User: The target is a carrier domain-containing protein from Actinomycetes.

Target sequence: MTEIDQGGLSRAEVEKRVAAIWSDVLHMPQDRPDATFFELQGQSISAVRIITRIEDELGVVVDVGLIFEDPDLATFTAAVVAAAGQDAQAAKPA

Starting antibody Fv, with its heavy (HC) and light (LC) chains each numbered sequentially: VH: QVQLVQSGAEVKKPGASVKVSCKAFGYRFTVSIIHWVRQAPGQGLEWVGWIITLLDIANYAQKFQGRVTMTRDTSISTAYMELSRLRSDDTAVYYCAREDSKSGILSIWGQGTMVTVSS VL: DIQMTQSPSSVSASVGDRVTIACRASESIKHSLNWYQQRPGKAPQLLIYAEPNLYSGVPSRFSGSGSGTDFTLTINSLQPEDFATYYCQQYDLETMTFGGGTKLEIK

Modelled complex:
Amino acid sequence: MTEIDQGGLSRAEVEKRVAAIWSDVLHMPQDRPDATFFELQGQSISAVRIITRIEDELGVVVDVGLIFEDPDLATFTAAVVAAAGQDAQAAKPA
Amino acid sequence: QVQLVQSGAEVKKPGASVKVSCKAFGYRFTVSIIHWVRQAPGQGLEWVGWIITLLDIANYAQKFQGRVTMTRDTSISTAYMELSRLRSDDTAVYYCAREDSKSGILSIWGQGTMVTVSS
Amino acid sequence: DIQMTQSPSSVSASVGDRVTIACRASESIKHSLNWYQQRPGKAPQLLIYAEPNLYSGVPSRFSGSGSGTDFTLTINSLQPEDFATYYCQQYDLETMTFGGGTKLEIK
């Protein structure tokens, strides 16, 4: 059981939506799937656009510092999935 | 309700500076991008710049580089635009607007601040 | 550094007419174009975003189309409240650009 249930969103849906947001904001070309944030010409405004849209669409709060570590999409997606899981753990009684 | 409320009209002489405020209500100010857009009488919309309130980082249209400064005070949810060395063609209504989470869309606008520069 | 050219700069039309406003980018844009309506004395209001999406409360007589460099806003069955100035807008990573506007006057 590896699915994350954040208001009905599966891990696969989270990954799909993160990829869509990332690719749209950064204009990621199809032939560069492993390009990093800065290789895609990411800047502070694009980082804020990405995290704001993730929070709005997925309900996941992401630390902008994660983007400034210069991840590729796969690395960033893993961080978002991890943050979604931490939100679920924090919401459960201790 | 989400809204932006701007400071009142200003009359300035050439060479002076003006500082317009934009106070936010009903949303998380620290996770927003505030744009400033001006409109001279009878003219179109002209983008002045943006500020990322979380990071206190601003970017300005090349036309305004060196004359404009955008700042914010997160403790009172307020953004500011200061324009220096005013001249008569700076006479305009100055709007602040919040960028929507759907990137690049200005969904919430302030009421505008008329700045008149005359001798 | 994308330039946005709107045409016409003004148009007069009658209630019930179909009006089309064009916006041309100096180079292909990767995002869909946004459209704003500005009534006299008021702040601009979002009309169409990431076409063809109508913003909340916008009547279905408004529609947007286009891609690449050429975009249009169409108003079907023009109403008296539609007299206003219309602006297209695009954005990139650092800047935002508006078209010069199209003033729509109702005869």

Expert: All structures and outcomes here are computed predictions about the interface, not measurements.

User: HC I33 rests against target I45 and V48, while LC H31 touches and hydrogen-bonds to target H27. Does the HC I33→M + LC H31→Q mutant lose or gain affinity?

Expert: It is predicted to lose affinity, so the starting design remains the parent sequence. LC Q31 keeps the hydrogen bond, but neither it nor LC K30 packs against target H27. HC M33 holds target I45 and loses V48, while HC S101 picks up target R53. Looser packing may be the cost, though neither mutation can be blamed alone.

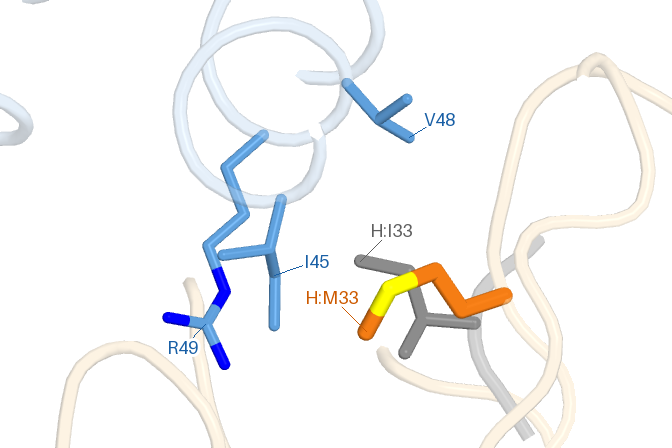
HC I33→M, with the old side chain in gray, the new one in orange and target I45, V48 and R49 in blue. These views use one predicted model apiece and draw its polar contacts as dashes; the description keeps to bonds found in a majority of the models.

User: HC E99 forms a salt bridge with target R49. Is HC E99→D going to bind worse?

Expert: Yes, far worse in the prediction. The bridge survives, and HC K102 reaches target R53 and D56, but HC S101 loses target D56 and HC I33 loses target V48. Keeping the bridge with a shorter acid probably pulls the surrounding contacts out of register.

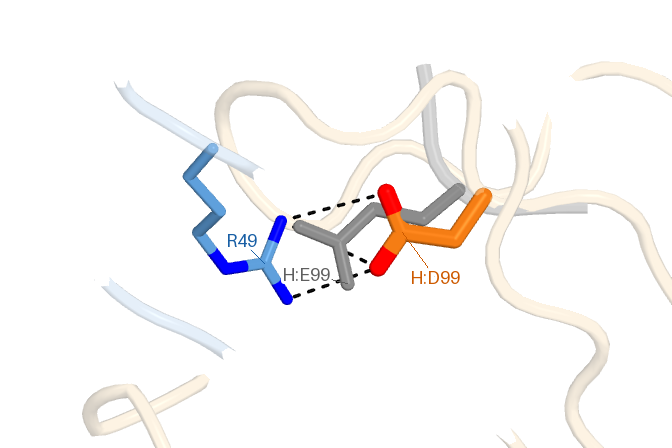
HC E99→D beside target R49.

User: LC K30 lies against target H27. Would LC K30→S outcompete the parent sequence?

Expert: Plausibly not; they look evenly matched as modelled. Serine only grazes target H27, while HC R28 gains contact with target E55 and HC L55 with target S44. The lysine's contact seems dispensable.

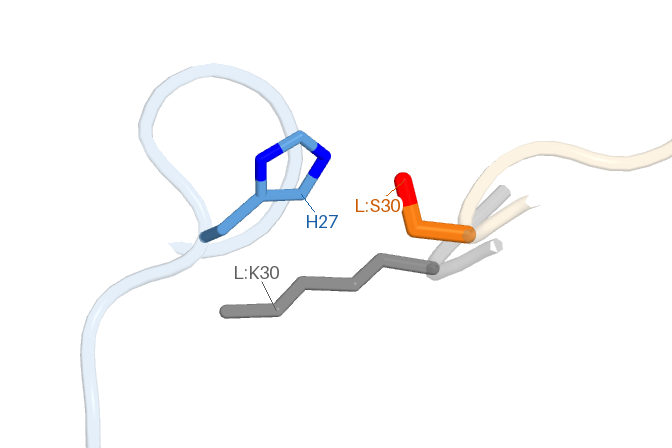
LC K30→S beside target H27.

User: HC W50 sits against target I45, and HC E99 pairs with target R49. Does HC W50→Y + HC E99→D hurt binding?

Expert: Yes, it hurts predicted binding. Both contacts persist and HC L55 gains target V48, but HC S101 loses target D56 and HC S103 loses target R49. Both aspartate mutants thus give up the hydrogen bond to target D56, suggesting that glutamate's length helps position the third HC loop.

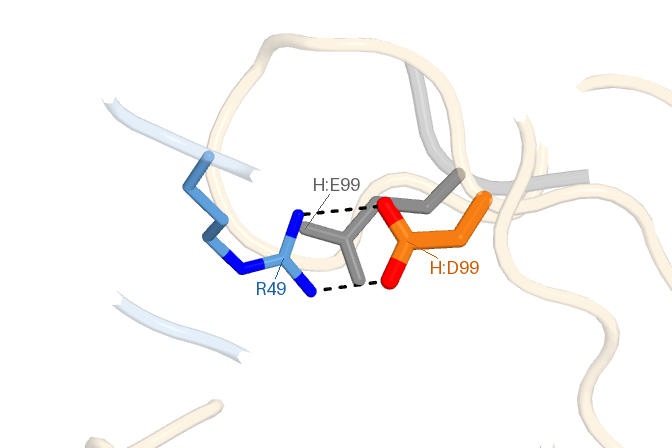
HC E99→D from the double mutant, with target R49.

User: Suppose someone swaps in LC K30→Y, replacing the lysine that touches target H27. Is that an upgrade for binding?

Expert: No, the prediction is more of a wash. Tyrosine contacts target H27, but LC H31 loses its hold there and LC Y91 leaves target R49. With serine also tolerated, this position appears undemanding.

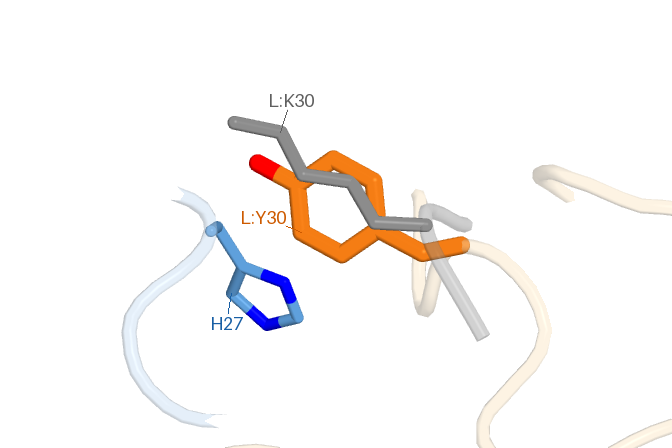
LC K30→Y beside target H27.

User: HC W50 contacts target I45, while LC L93 only brushes target V25, Q41, I45, S46 and R49. Assess whether HC W50→D + LC L93→I is likely to gain or lose affinity.

Expert: It is expected to lose a great deal. No reliable bound arrangement emerges, so new contacts cannot be described. Replacing an aromatic ring with a charge beside hydrophobic target I45 is a plausible cause, but neither mutation is tested alone.

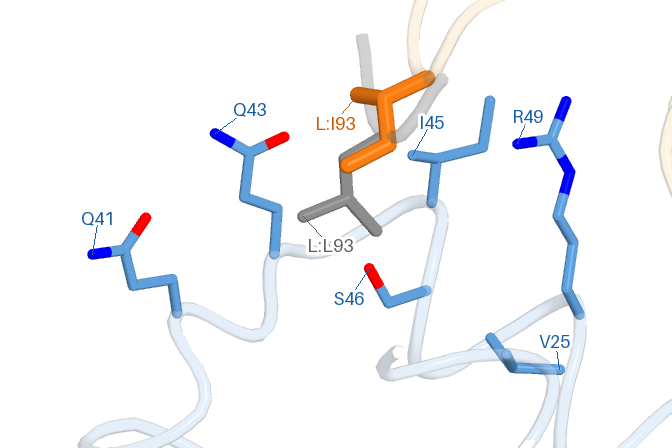
LC L93→I among target V25, Q41, Q43, I45, S46 and R49.

User: LC Y91 leans on target R49. Does LC Y91→R lose or gain affinity relative to the parent sequence?

Expert: Neither gain nor loss is predicted. The arginine still lies against target R49, bringing two positive charges together. HC S101 gains target R53 and LC L93 gains target I45, while LC K30 loses target H27. The added packing may offset the repulsion.

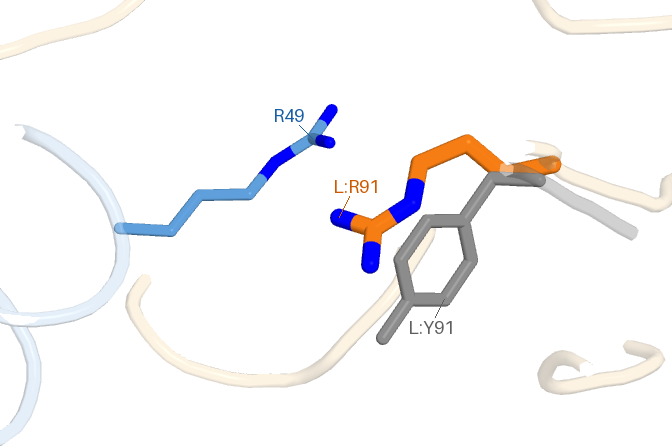
LC Y91→R beside target R49.

User: HC I33 touches target I45 and V48. Is HC I33→W going to bind worse?

Expert: Yes, it is predicted to be much worse, and the antibody cannot be placed on the target with confidence. Tryptophan is probably too bulky for a space that suits the compact, branched isoleucine.

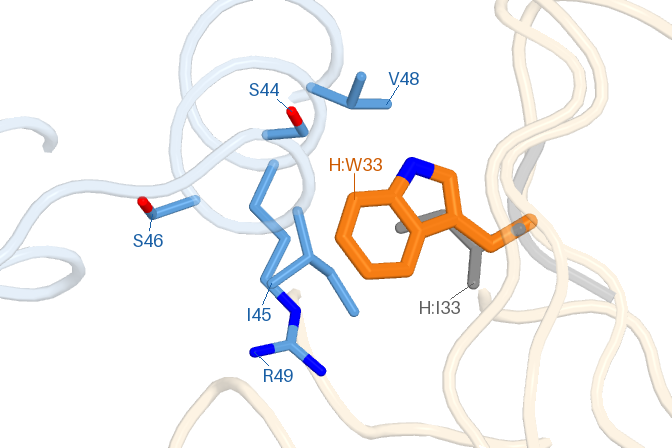
HC I33→W laid onto the parent sequence's pose, with target S44, I45, S46, V48 and R49.

User: HC G104 makes only glancing contact with target R49. Would HC G104→D outcompete the parent sequence?

Expert: No, it is predicted to lose by a wide margin. The aspartate meets target R49, LC Y91 hydrogen-bonds to that arginine and HC L55 gains target V48, while LC K30 loses target H27. These contacts don't explain the drop. Perhaps the loop needs glycine's flexibility.

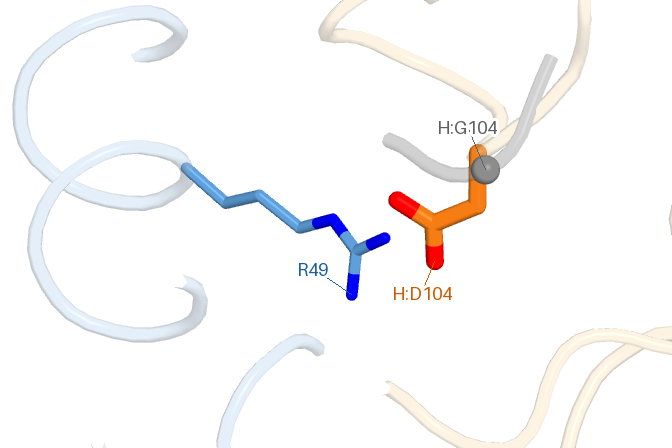
HC G104→D beside target R49.

User: HC I33 sits on target I45 and V48, and LC L93 skims the surface around target S46 and R49. Does HC I33→L + LC L93→F hurt binding?

Expert: Yes, computed binding suffers badly. HC L33 keeps both contacts, LC F93 reaches target H27 and makes a backbone hydrogen bond with target R49, and HC S103 also bonds to that arginine. However, LC K30 and LC H31 both lose target H27. The new ring may displace them, though HC L33 could share the blame.

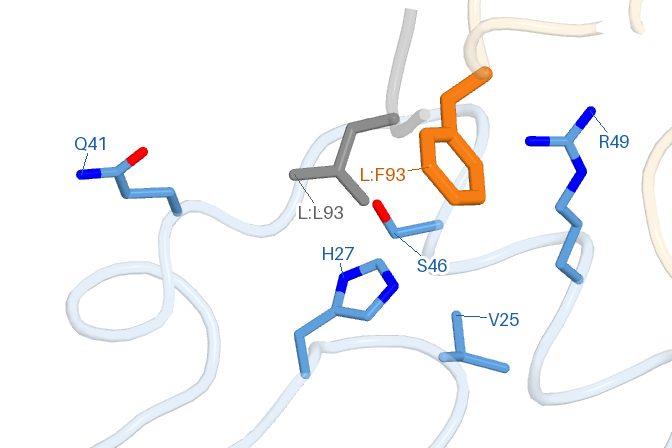
LC L93→F among target V25, H27, Q41, S46 and R49.

User: HC I52 nestles against target S44, I45 and V48. Would swapping in HC I52→L be an upgrade?

Expert: Yes, a predicted upgrade, and this mutant becomes the parent sequence. Leucine touches the same residues, so the contacts alone don't explain the gain. Branching farther from the backbone may let it fit this largely hydrophobic patch more comfortably.

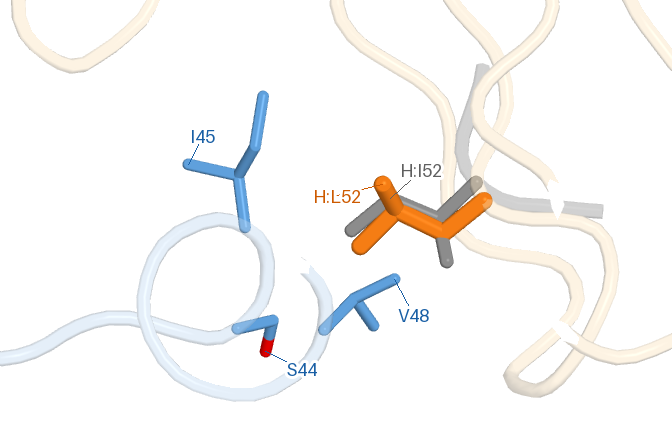
HC I52→L with target S44, I45 and V48.

User: HC L55 touches target F68. Assess whether HC L55→F is likely to gain or lose affinity.

Expert: Likely neither; predicted affinity holds. Phenylalanine keeps target F68 and also reaches target S44, V48 and V64. A broader footprint need not be a better fit, and the parent sequence keeps leucine.

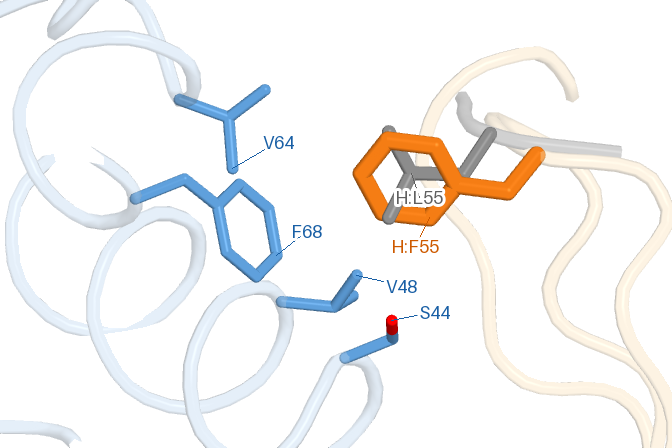
HC L55→F with target S44, V48, V64 and F68.

User: HC L52 covers target S44, I45 and V48, and HC S103 touches target R49. Does HC L52→K + HC S103→Y lose or gain affinity?

Expert: It loses heavily in the prediction, with no dependable binding geometry. Lysine would bring a charge into a hydrophobic patch, and tyrosine might crowd target R49. Either or both could be responsible.

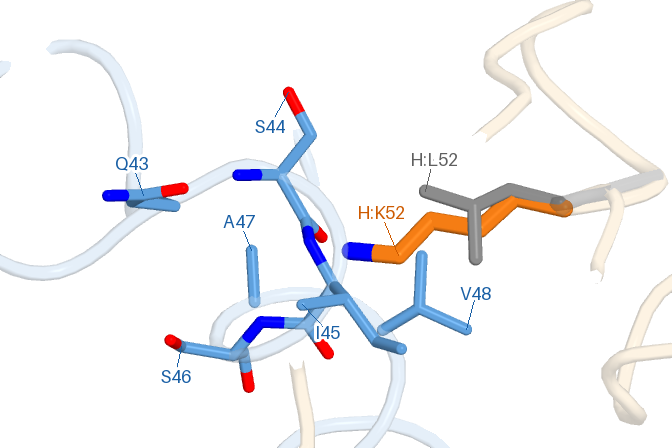
HC L52→K laid onto the parent sequence's pose, with target Q43, S44, I45, S46, A47 and V48.

User: HC S101 touches and hydrogen-bonds to target D56. Is HC S101→W going to bind worse?

Expert: Yes, worse as modelled. Tryptophan still contacts target D56 and gains a backbone hydrogen bond with target R53, but the bond to the aspartate disappears. A small hydroxyl probably suits that carboxylate better than a large ring does.

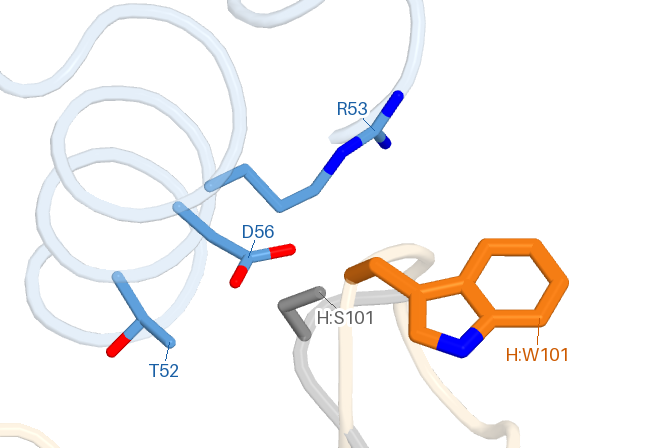
HC S101→W with target T52, R53 and D56.

User: HC V31 makes a backbone hydrogen bond with target T52. Would HC V31→E outcompete the parent sequence?

Expert: Plausibly not; the predictions put them about level. The hydrogen bond goes, and the glutamate sits near the like-charged target E55. Why this costs so little is unclear, though water may screen the charges.

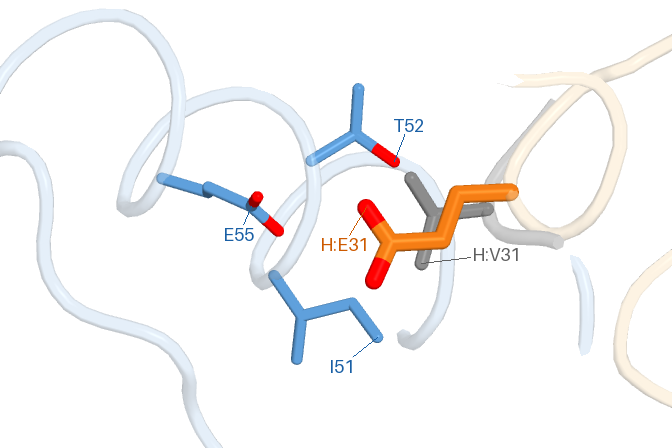
HC V31→E with target I51, T52 and E55.

User: Returning to HC L55, which rests on target F68, does HC L55→I hurt binding?

Expert: No, predicted binding is essentially unchanged. Isoleucine keeps the contact with target F68. Leucine, isoleucine and phenylalanine all fare similarly, suggesting that this site accepts several hydrophobic shapes.

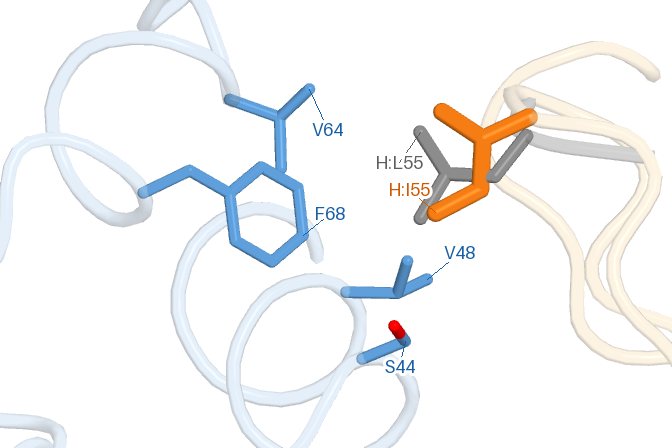
HC L55→I with target S44, V48, V64 and F68.

User: HC V31 has its backbone bond with target T52, and HC I57 scarcely reaches target S44. Suppose someone swaps in HC V31→L + HC I57→E. Is that an upgrade?

Expert: Yes, an upgrade in predicted binding, and both mutations join the parent sequence. HC L31 trades the backbone bond for packing against target I51, while HC E57 hydrogen-bonds to target S44. Each now matches its partner's chemistry, nonpolar with nonpolar and polar with polar, which may explain the gain. Their contributions cannot be separated.

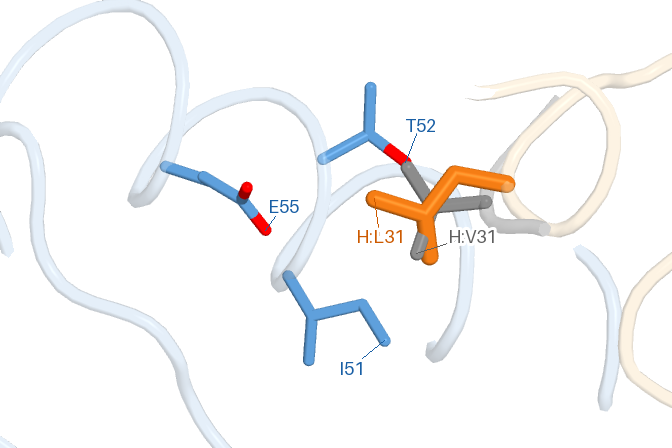
HC V31→L with target I51, T52 and E55.

User: HC T30 has no consistent contact with the target. Assess whether HC T30→R is likely to gain or lose affinity.

Expert: Likely neither; affinity is expected to hold. The arginine finds no lasting partner either, which probably explains the indifference. Nearby HC R28 gains a salt bridge with target D56, without evident benefit.

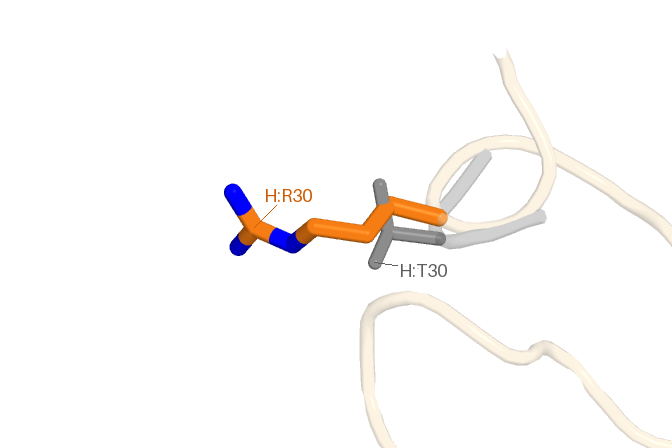
HC T30→R, with no target residue close enough to be drawn.

User: Which design comes out best overall?

Expert: The one carrying HC V31→L + HC I52→L + HC I57→E. It is predicted to bind better than the starting design, and its interface is modelled with confidence.

Final sequence: VH: QVQLVQSGAEVKKPGASVKVSCKAFGYRFTLSIIHWVRQAPGQGLEWVGWILTLLDEANYAQKFQGRVTMTRDTSISTAYMELSRLRSDDTAVYYCAREDSKSGILSIWGQGTMVTVSS VL: DIQMTQSPSSVSASVGDRVTIACRASESIKHSLNWYQQRPGKAPQLLIYAEPNLYSGVPSRFSGSGSGTDFTLTINSLQPEDFATYYCQQYDLETMTFGGGTKLEIK

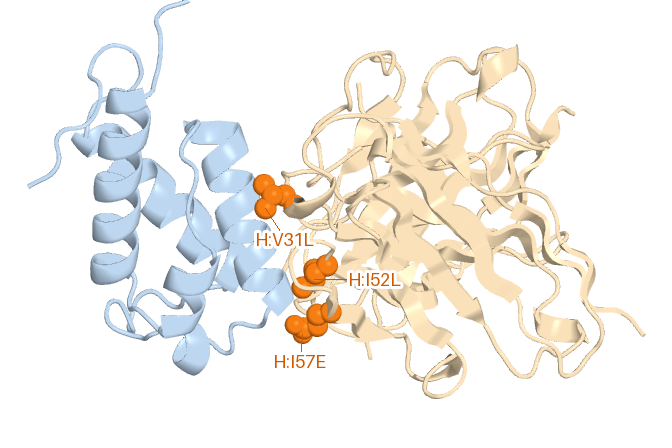
The whole final complex, with the target in pale blue, the binder in pale orange and the side chains that differ from the start as orange spheres.

User: What does this target want from a binder?

Expert: The predictions favor well-fitted hydrophobic side chains over the helix bearing target I45 and V48: isoleucine at HC 33, an aromatic ring at HC 50 and leucine at HC 52. HC L54 and HC L55 extend this cover to target V64 and F68, with some freedom of shape at HC 55. Leucine at HC 31 against target I51 and glutamate at HC 57 beside target S44 are favored as a pair.

Among the polar contacts, they favor the full reach of HC E99 to target R49 and a small hydrogen-bond donor at HC 101 for target D56, with glycine kept at HC 104. HC S103, LC Y91 and LC D92 also surround target R49, while HC R28 pairs with target E55. HC 30 and LC 30 appear forgiving.

They argue against shortening HC E99, putting tryptophan at HC 33 or HC 101, and placing aspartate at HC 104. Charges at HC 50 or HC 52, facing the hydrophobic patch, also look best avoided, although that evidence comes only from double mutants.